# A helical minibinder against Mucorales dihydrofolate reductase

A tryptophan in a surface loop marks this site on dihydrofolate reductase from Mucorales. The rest of the site mixes leucines and valines with acidic side chains, and a 69-residue minibinder lays its first two helices across it.

Target sequence: MTVGQHEVIAIAAALGDTYGIGYQQDLPWSIPGDWEWFQRITTKPYTSDTTLERYSFEKDSDWHNIVIMGRLSWESIPMQQRPHHNRYNIVVSSQASYNVHAVEKWEHATLVNSIQDALALATQLKKNHGRIFILGGEQIYRQMIGQDTPHCTHILLTHIQHTPSPSPPTPARLQLGSKYDETADDTLCNNNNSNKIECDTFFPSIDPAHFRTASHQELQLFVQESVPSGLQIHDPFQYEFRLYVRRE

Starting binder, the first working design: SRTREWRLIVVAFLLRAAARNSGSIREEAARQALSIIRRQGISVDEILDYMRRQGEPQAVKDFFRRITQ

In silico complex, binder last:
Amino acid sequence: MTVGQHEVIAIAAALGDTYGIGYQQDLPWSIPGDWEWFQRITTKPYTSDTTLERYSFEKDSDWHNIVIMGRLSWESIPMQQRPHHNRYNIVVSSQASYNVHAVEKWEHATLVNSIQDALALATQLKKNHGRIFILGGEQIYRQMIGQDTPHCTHILLTHIQHTPSPSPPTPARLQLGSKYDETADDTLCNNNNSNKIECDTFFPSIDPAHFRTASHQELQLFVQESVPSGLQIHDPFQYEFRLYVRRE
Amino acid sequence: SRTREWRLIVVAFLLRAAARNSGSIREEAARQALSIIRRQGISVDEILDYMRRQGEPQAVKDFFRRITQ
Repeated sequence: MTVGQHEVIAIAAALGDTYGIGYQQDLPWSIPGDWEWFQRITTKPYTSDTTLERYSFEKDSDWHNIVIMGRLSWESIPMQQRPHHNRYNIVVSSQASYNVHAVEKWEHATLVNSIQDALALATQLKKNHGRIFILGGEQIYRQMIGQDTPHCTHILLTHIQHTPSPSPPTPARLQLGSKYDETADDTLCNNNNSNKIECDTFFPSIDPAHFRTASHQELQLFVQESVPSGLQIHDPFQYEFRLYVRRE
Repeated sequence: SRTREWRLIVVAFLLRAAARNSGSIREEAARQALSIIRRQGISVDEILDYMRRQGEPQAVKDFFRRITQ
């Protein structure tokens, strides 16, 4: 019997068949649609009854949801954007000497030394209809999903594919507005003389014995908003939002 | 409202973590708890009352009293 019946939701974007999520402590892509999705889904209020008390009692709330992440994911947030605004941030580090000053100065952030403590604190902090999101990185996802009895009840995964485009006369970075990912893509492809993007961290395999793929309709009901169906395009990337639900 | 209560939840959780650990883990957890208490103007008595209502072990309450001397 798992502790609590709370929804625990992993949210991630993963590349290709290997489910790459990072390279040298950075993302090897820049996909504004996925960033906006991540921000909105982890920030917005959720409700079981949208007709009676919508937002009236939570109007002045500083946060609705809780986000749990490892040390490296926390450190990857630019200083001006840290902590993830309008969410309660729980940072996990098993290193006893991790600099507590990097976390304690923020009102809506707390450092804990284990994923078990993070889940326990999140469960106690959880507001009515508030949600608990797991933001990674790799070690946190592995602990939450890759076990024989997964702690995560849901996985919101953006499936990213990379299809290198021919170089047009107009530089792709000017058209797309994202220089970082295209630079990283070129660098990663050069290592293998292939069109593959190199990653050094990965989302764990989603075992079909433990998780089923949800329909697009179920995804929209779960996140309580319309979700673009099918393949979305941000050249040279394509991506699709999917939901996986833990089996009973 | 639960706005003030969440700060008490976090403080009590950190004090419990500090009381059951040693070394830098204990020191870091206690420092976080005291930082919240100072920044939010929470009284020692308010924390002790909250911990009493939640049934916190006496050892955690005794630890808190010692570090607030």

Every structure and binding outcome here is computed, and none is measured. All edits are to the binder.

## 1. F13V and E28Q

Binder Phe13, on helix 1, rests against target Asp117, Ala120 and Leu121, while Glu28, on helix 2, touches target Val100. Per the model, binding after these edits moves sharply downward. The variant has no reliable pose. Valine may be too small to replace the ring, but the two effects cannot be separated.

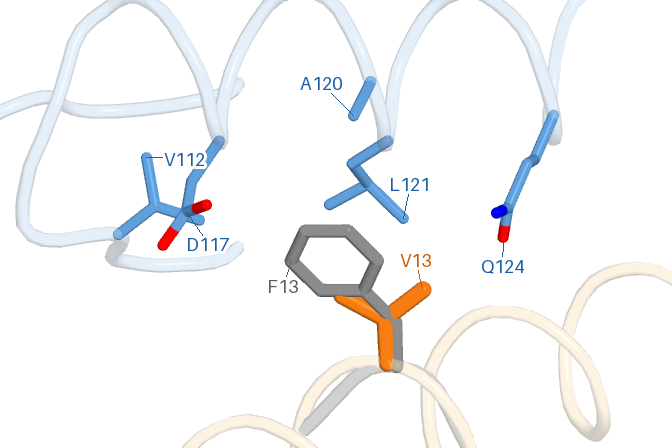
F13V laid onto the earlier pose, with the old side chain gray, the new one orange, and target residues including Asp117, Ala120 and Leu121 blue. Dashes in these pictures mark polar contacts in a single prediction; the text counts only contacts that most of the models share.

## 2. R2E and W6N

On helix 1, Arg2 has no lasting partner, whereas Trp6 lies against target Trp63, Tyr88, Glu107 and His108. The model suggests that the pair leaves affinity about where it was, and it is not kept. Asn6 touches target Leu125 instead, and Glu2 nears the like charge of target Glu58. These contacts do not explain why losing the indole costs so little.

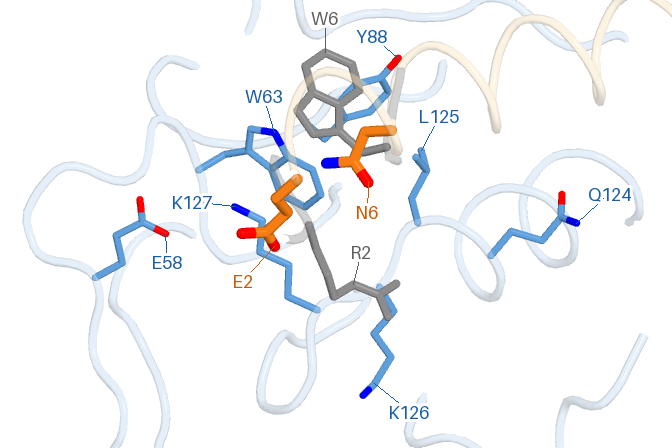
W6N and R2E, with target Glu58, Trp63, Tyr88 and Leu125.

## 3. R7A and R20Y

Arg7 and Arg20 of helix 1 form salt bridges with target Glu107 and Asp117, respectively. In brief, the prediction is much worse. No dependable pose emerges, probably because neither replacement can pair its charge with a carboxylate, though either loss could dominate.

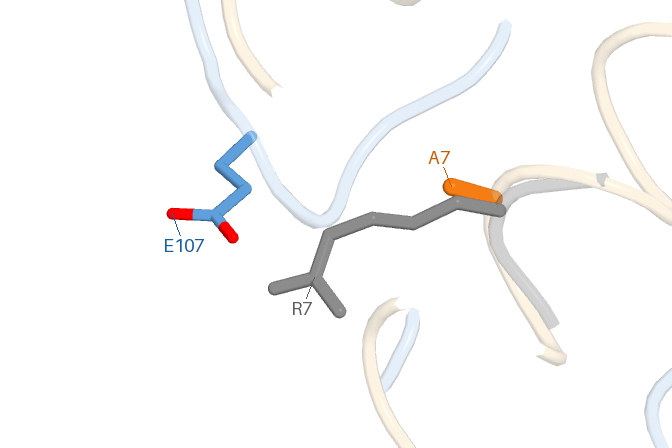
R7A laid onto the earlier pose, with target Glu107.

## 4. F13L and I25V

Here leucine replaces the ring lying on target Ala120 and Leu121, and binder Ile25, which touches target Asn113, loses a carbon. Predicted binding is greatly diminished, and the binder's placement becomes uncertain. Both edits trim nonpolar surface, which may loosen the fit.

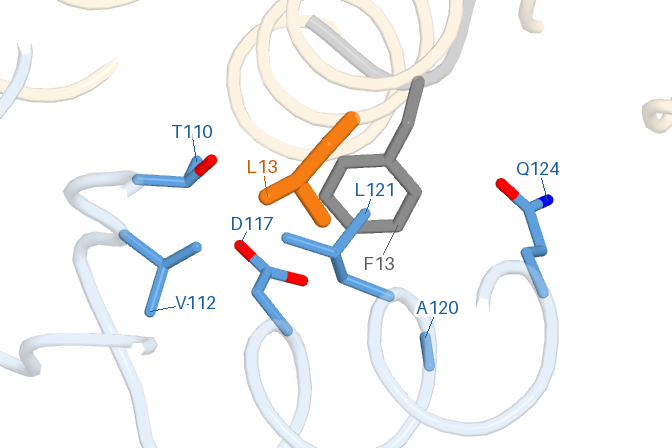
F13L, with target Asp117, Ala120 and Leu121.

## 5. V10K

Val10 of helix 1 sits against target Thr110 and Leu125. Lysine seems to hurt modelled binding badly, and no convincing complex forms. A long, charged side chain is probably hard to accommodate where a compact, nonpolar one fits.

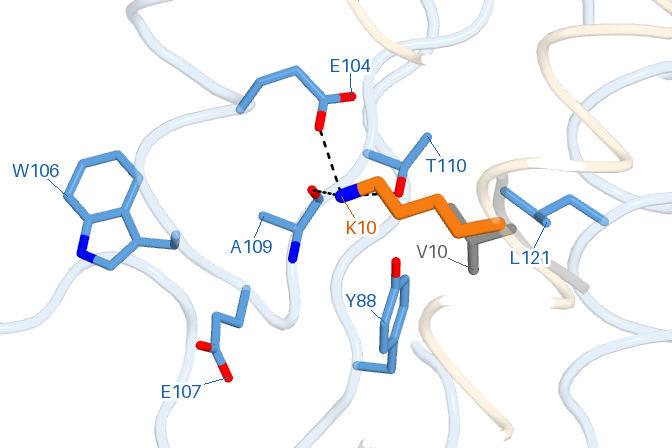
V10K, with target Tyr88, Glu107, Thr110 and Leu121.

## 6. I25V and Q32R

On helix 2, Ile25 touches target Asn113, while Gln32 lies against target Val100 and Leu111 and hydrogen-bonds to the latter's backbone. This variant is predicted to perform far worse than the working design. Its pose is unresolved. Arginine may fail to reproduce glutamine's bonding geometry, although I25V could share the cost.

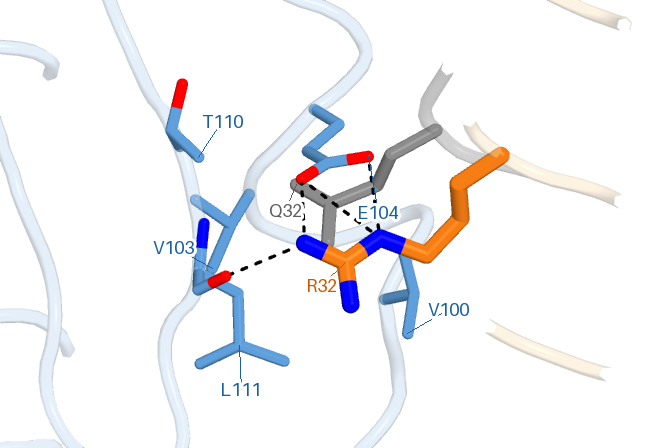
Q32R, with target Val100, Glu104 and Leu111.

## 7. Q32M

Binder Gln32, with its bond to the backbone of target Leu111, now changes alone. Computed binding falls steeply, leaving no trustworthy pose. Methionine is similar in size but lacks the amide, which suggests that the hydrogen bond matters beyond simply filling space.

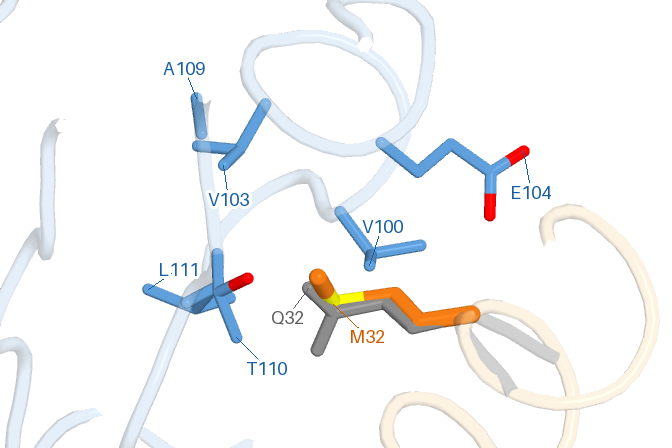
Q32M laid onto the earlier pose, with target Val100 and Leu111.

## 8. S24G and Q40K

Ser24 and Gln40 of helix 2 only graze target Ala96 and Glu107, respectively. The model puts affinity higher than before, and both edits enter the working design. Gly24 stays marginal, while Lys40 settles against target Glu107 in a salt bridge. That charge pair is the likelier cause, though it is not tested alone.

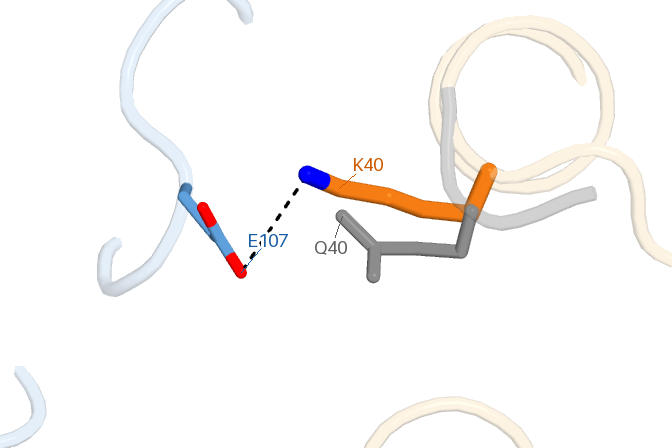
Q40K, with target Glu107.

## 9. N21A

Asn21, in the loop between the binder's first two helices, brushes target Asn113. In a word, the prediction is worse, so asparagine stays. Ala21 makes no persistent contact. The light polar touch may count, or asparagine may help shape the turn.

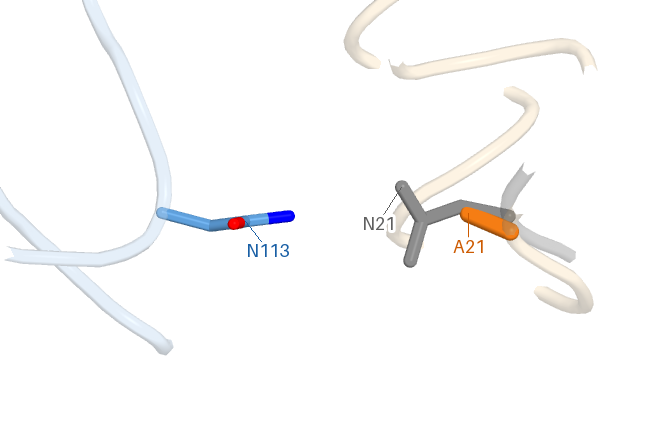
N21A, with target Asn113.

## 10. A29Y

Here the edit falls on Ala29 of helix 2, which has no regular partner on the target. Predicted binding is enhanced, and the edit is carried forward. Tyr29 lies against target Val112 and Asn113 and hydrogen-bonds to the Asn113 backbone and to Asp117. Its ring and hydroxyl apparently outweigh two lost contacts, binder Leu14 with target Thr110 and binder Ile25 with target Ala96.

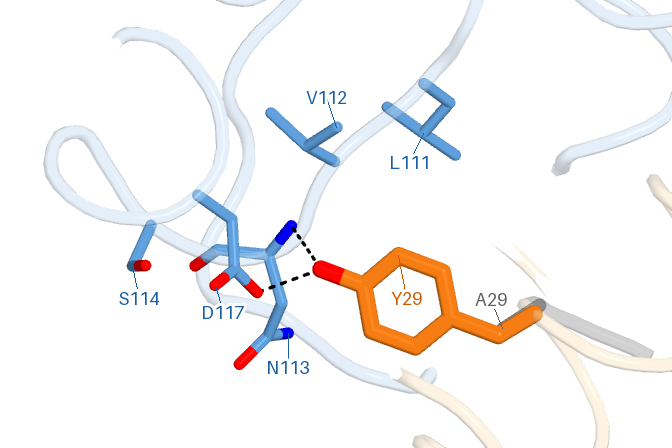
A29Y, with target Val112, Asn113 and Asp117.

## 11. W6M and E28Q

Binder Trp6 meets target Trp63, Tyr88, Glu107 and His108, and binder Glu28 now touches target Ala96. The pair seems to help modelled binding, and both edits are kept. Met6 retains the tryptophan's partners. Gln28 touches target Val100 and hydrogen-bonds to the backbone of target Gln95 and Tyr98, while binder Arg2 nears the like charge of target Lys127. An amide can donate hydrogen bonds where a carboxylate cannot, a plausible source of the gain, though methionine may contribute.

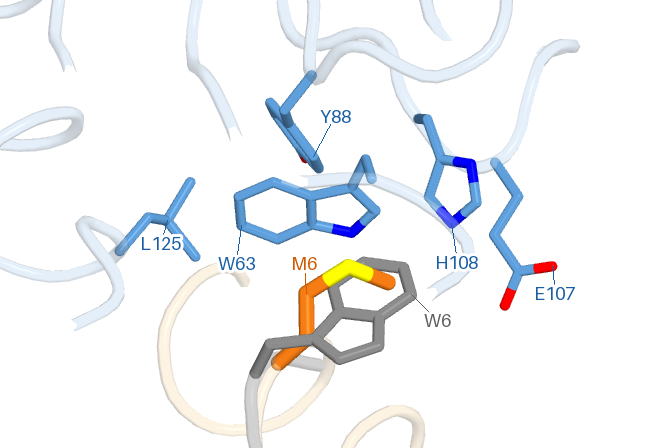
W6M, with target Trp63, Tyr88, Glu107 and His108.

## 12. F13I

Binder Phe13 still covers target Asp117, Ala120 and Leu121. The isoleucine form is predicted to perform far worse than the working design. Ile13 reaches only target Leu121 and Gln124. Binder Met6 also loses target Glu107, and binder Arg16 its hydrogen bond to target Gln124, suggesting that the ring helps seat helix 1.

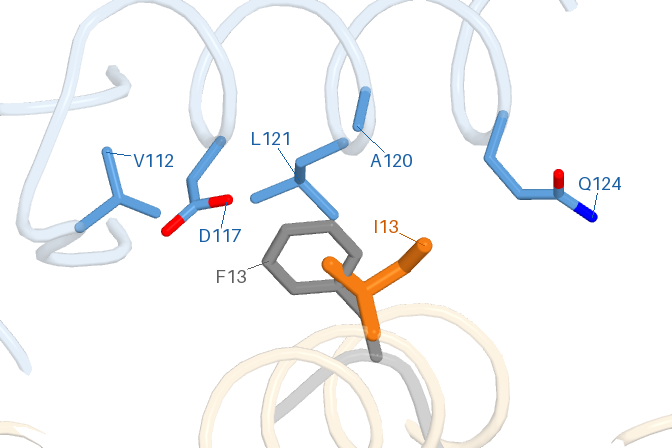
F13I, with target Asp117, Ala120, Leu121 and Gln124.

## 13. F13V and F63Y

One edit removes the same ring from target Asp117, Ala120 and Leu121. The other adds a hydroxyl to Phe63 of helix 4, which has no stable target contact. Per the model, binding moves far downward. Val13 touches target Leu121 and Gln124, and Tyr63 gains no partner. The losses at binder Met6 and Arg16 recur, and Gln28 loses its bond to target Gln95, hinting that both interface helices are disturbed.

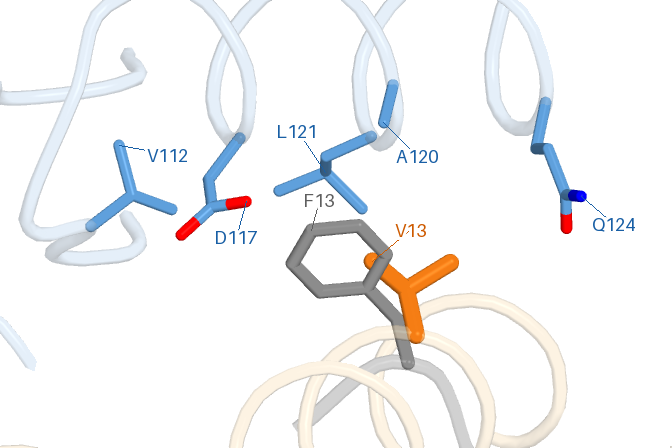
F13V, with target Val112, Asp117, Ala120, Leu121 and Gln124.

## 14. F13V

Valine again replaces the ring over target Asp117, Ala120 and Leu121, now with binder Phe63 intact. The model suggests lower affinity than the working design has, so phenylalanine stays. Contacts change as in variant 13, consistent with valine being too short to span the patch. The drop is milder, implying that F63Y adds a cost that the contacts do not explain.

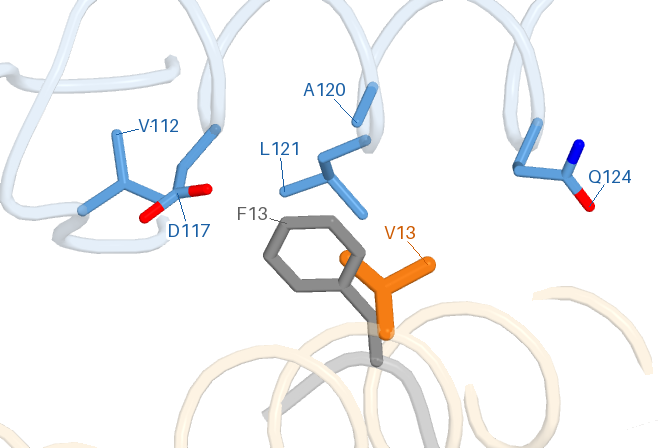
F13V, with target Asp117, Ala120, Leu121 and Gln124.

## 15. M6N and F13M

Binder Met6 lies against the cluster around target Trp63, and Phe13 against target Asp117, Ala120 and Leu121. Summed up, the prediction is much worse, and neither edit is kept. Asn6 touches only target Leu125, and Met13 only target Leu121. Since asparagine at position 6 is tolerated in variant 2, the missing ring is the likelier cause, although the backgrounds differ.

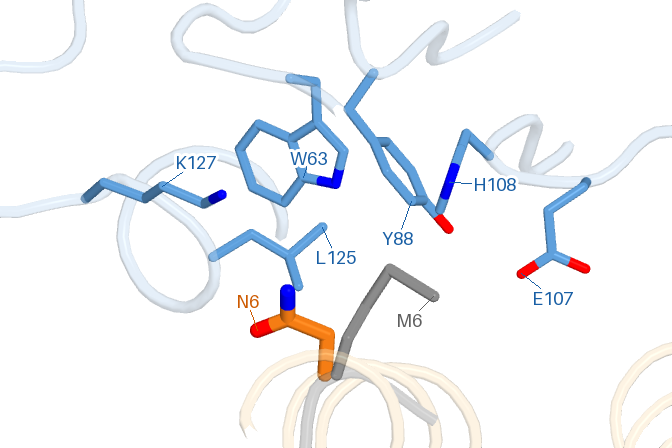
M6N, with target Trp63, Tyr88, His108 and Leu125.

## What the target wants

The best design is variant 11, which carries W6M, S24G, E28Q, A29Y and Q40K and is predicted to bind far better than the start.

Final sequence: SRTREMRLIVVAFLLRAAARNSGGIREQYARQALSIIRRKGISVDEILDYMRRQGEPQAVKDFFRRITQ

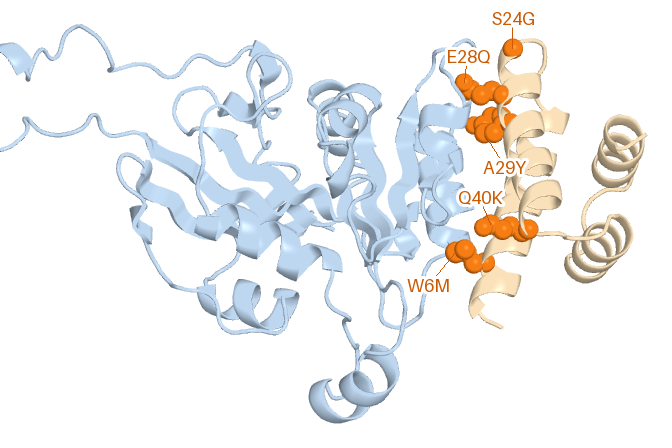
The final complex, with the target pale blue, the binder pale orange, and side chains that differ from the start as orange spheres.

On helix 1, the predictions favor phenylalanine at 13 over target Ala120 and Leu121, and a compact nonpolar residue at 10. The arginines at 7 and 20, tested only together, are best left facing target Glu107 and Asp117. Position 6 appears more permissive, with methionine in the best design.

On helix 2, they favor side chains that hydrogen-bond to the target's backbone: glutamine at 32 and tyrosine at 29. Glutamine at 28 and a lysine at 40 facing target Glu107 also look favorable, though each is supported only by a paired edit.

The predictions argue against an aliphatic replacement at 13, lysine at 10, alanine in place of loop Asn21, loss of the amide at 32, and removal of both helix 1 salt bridges.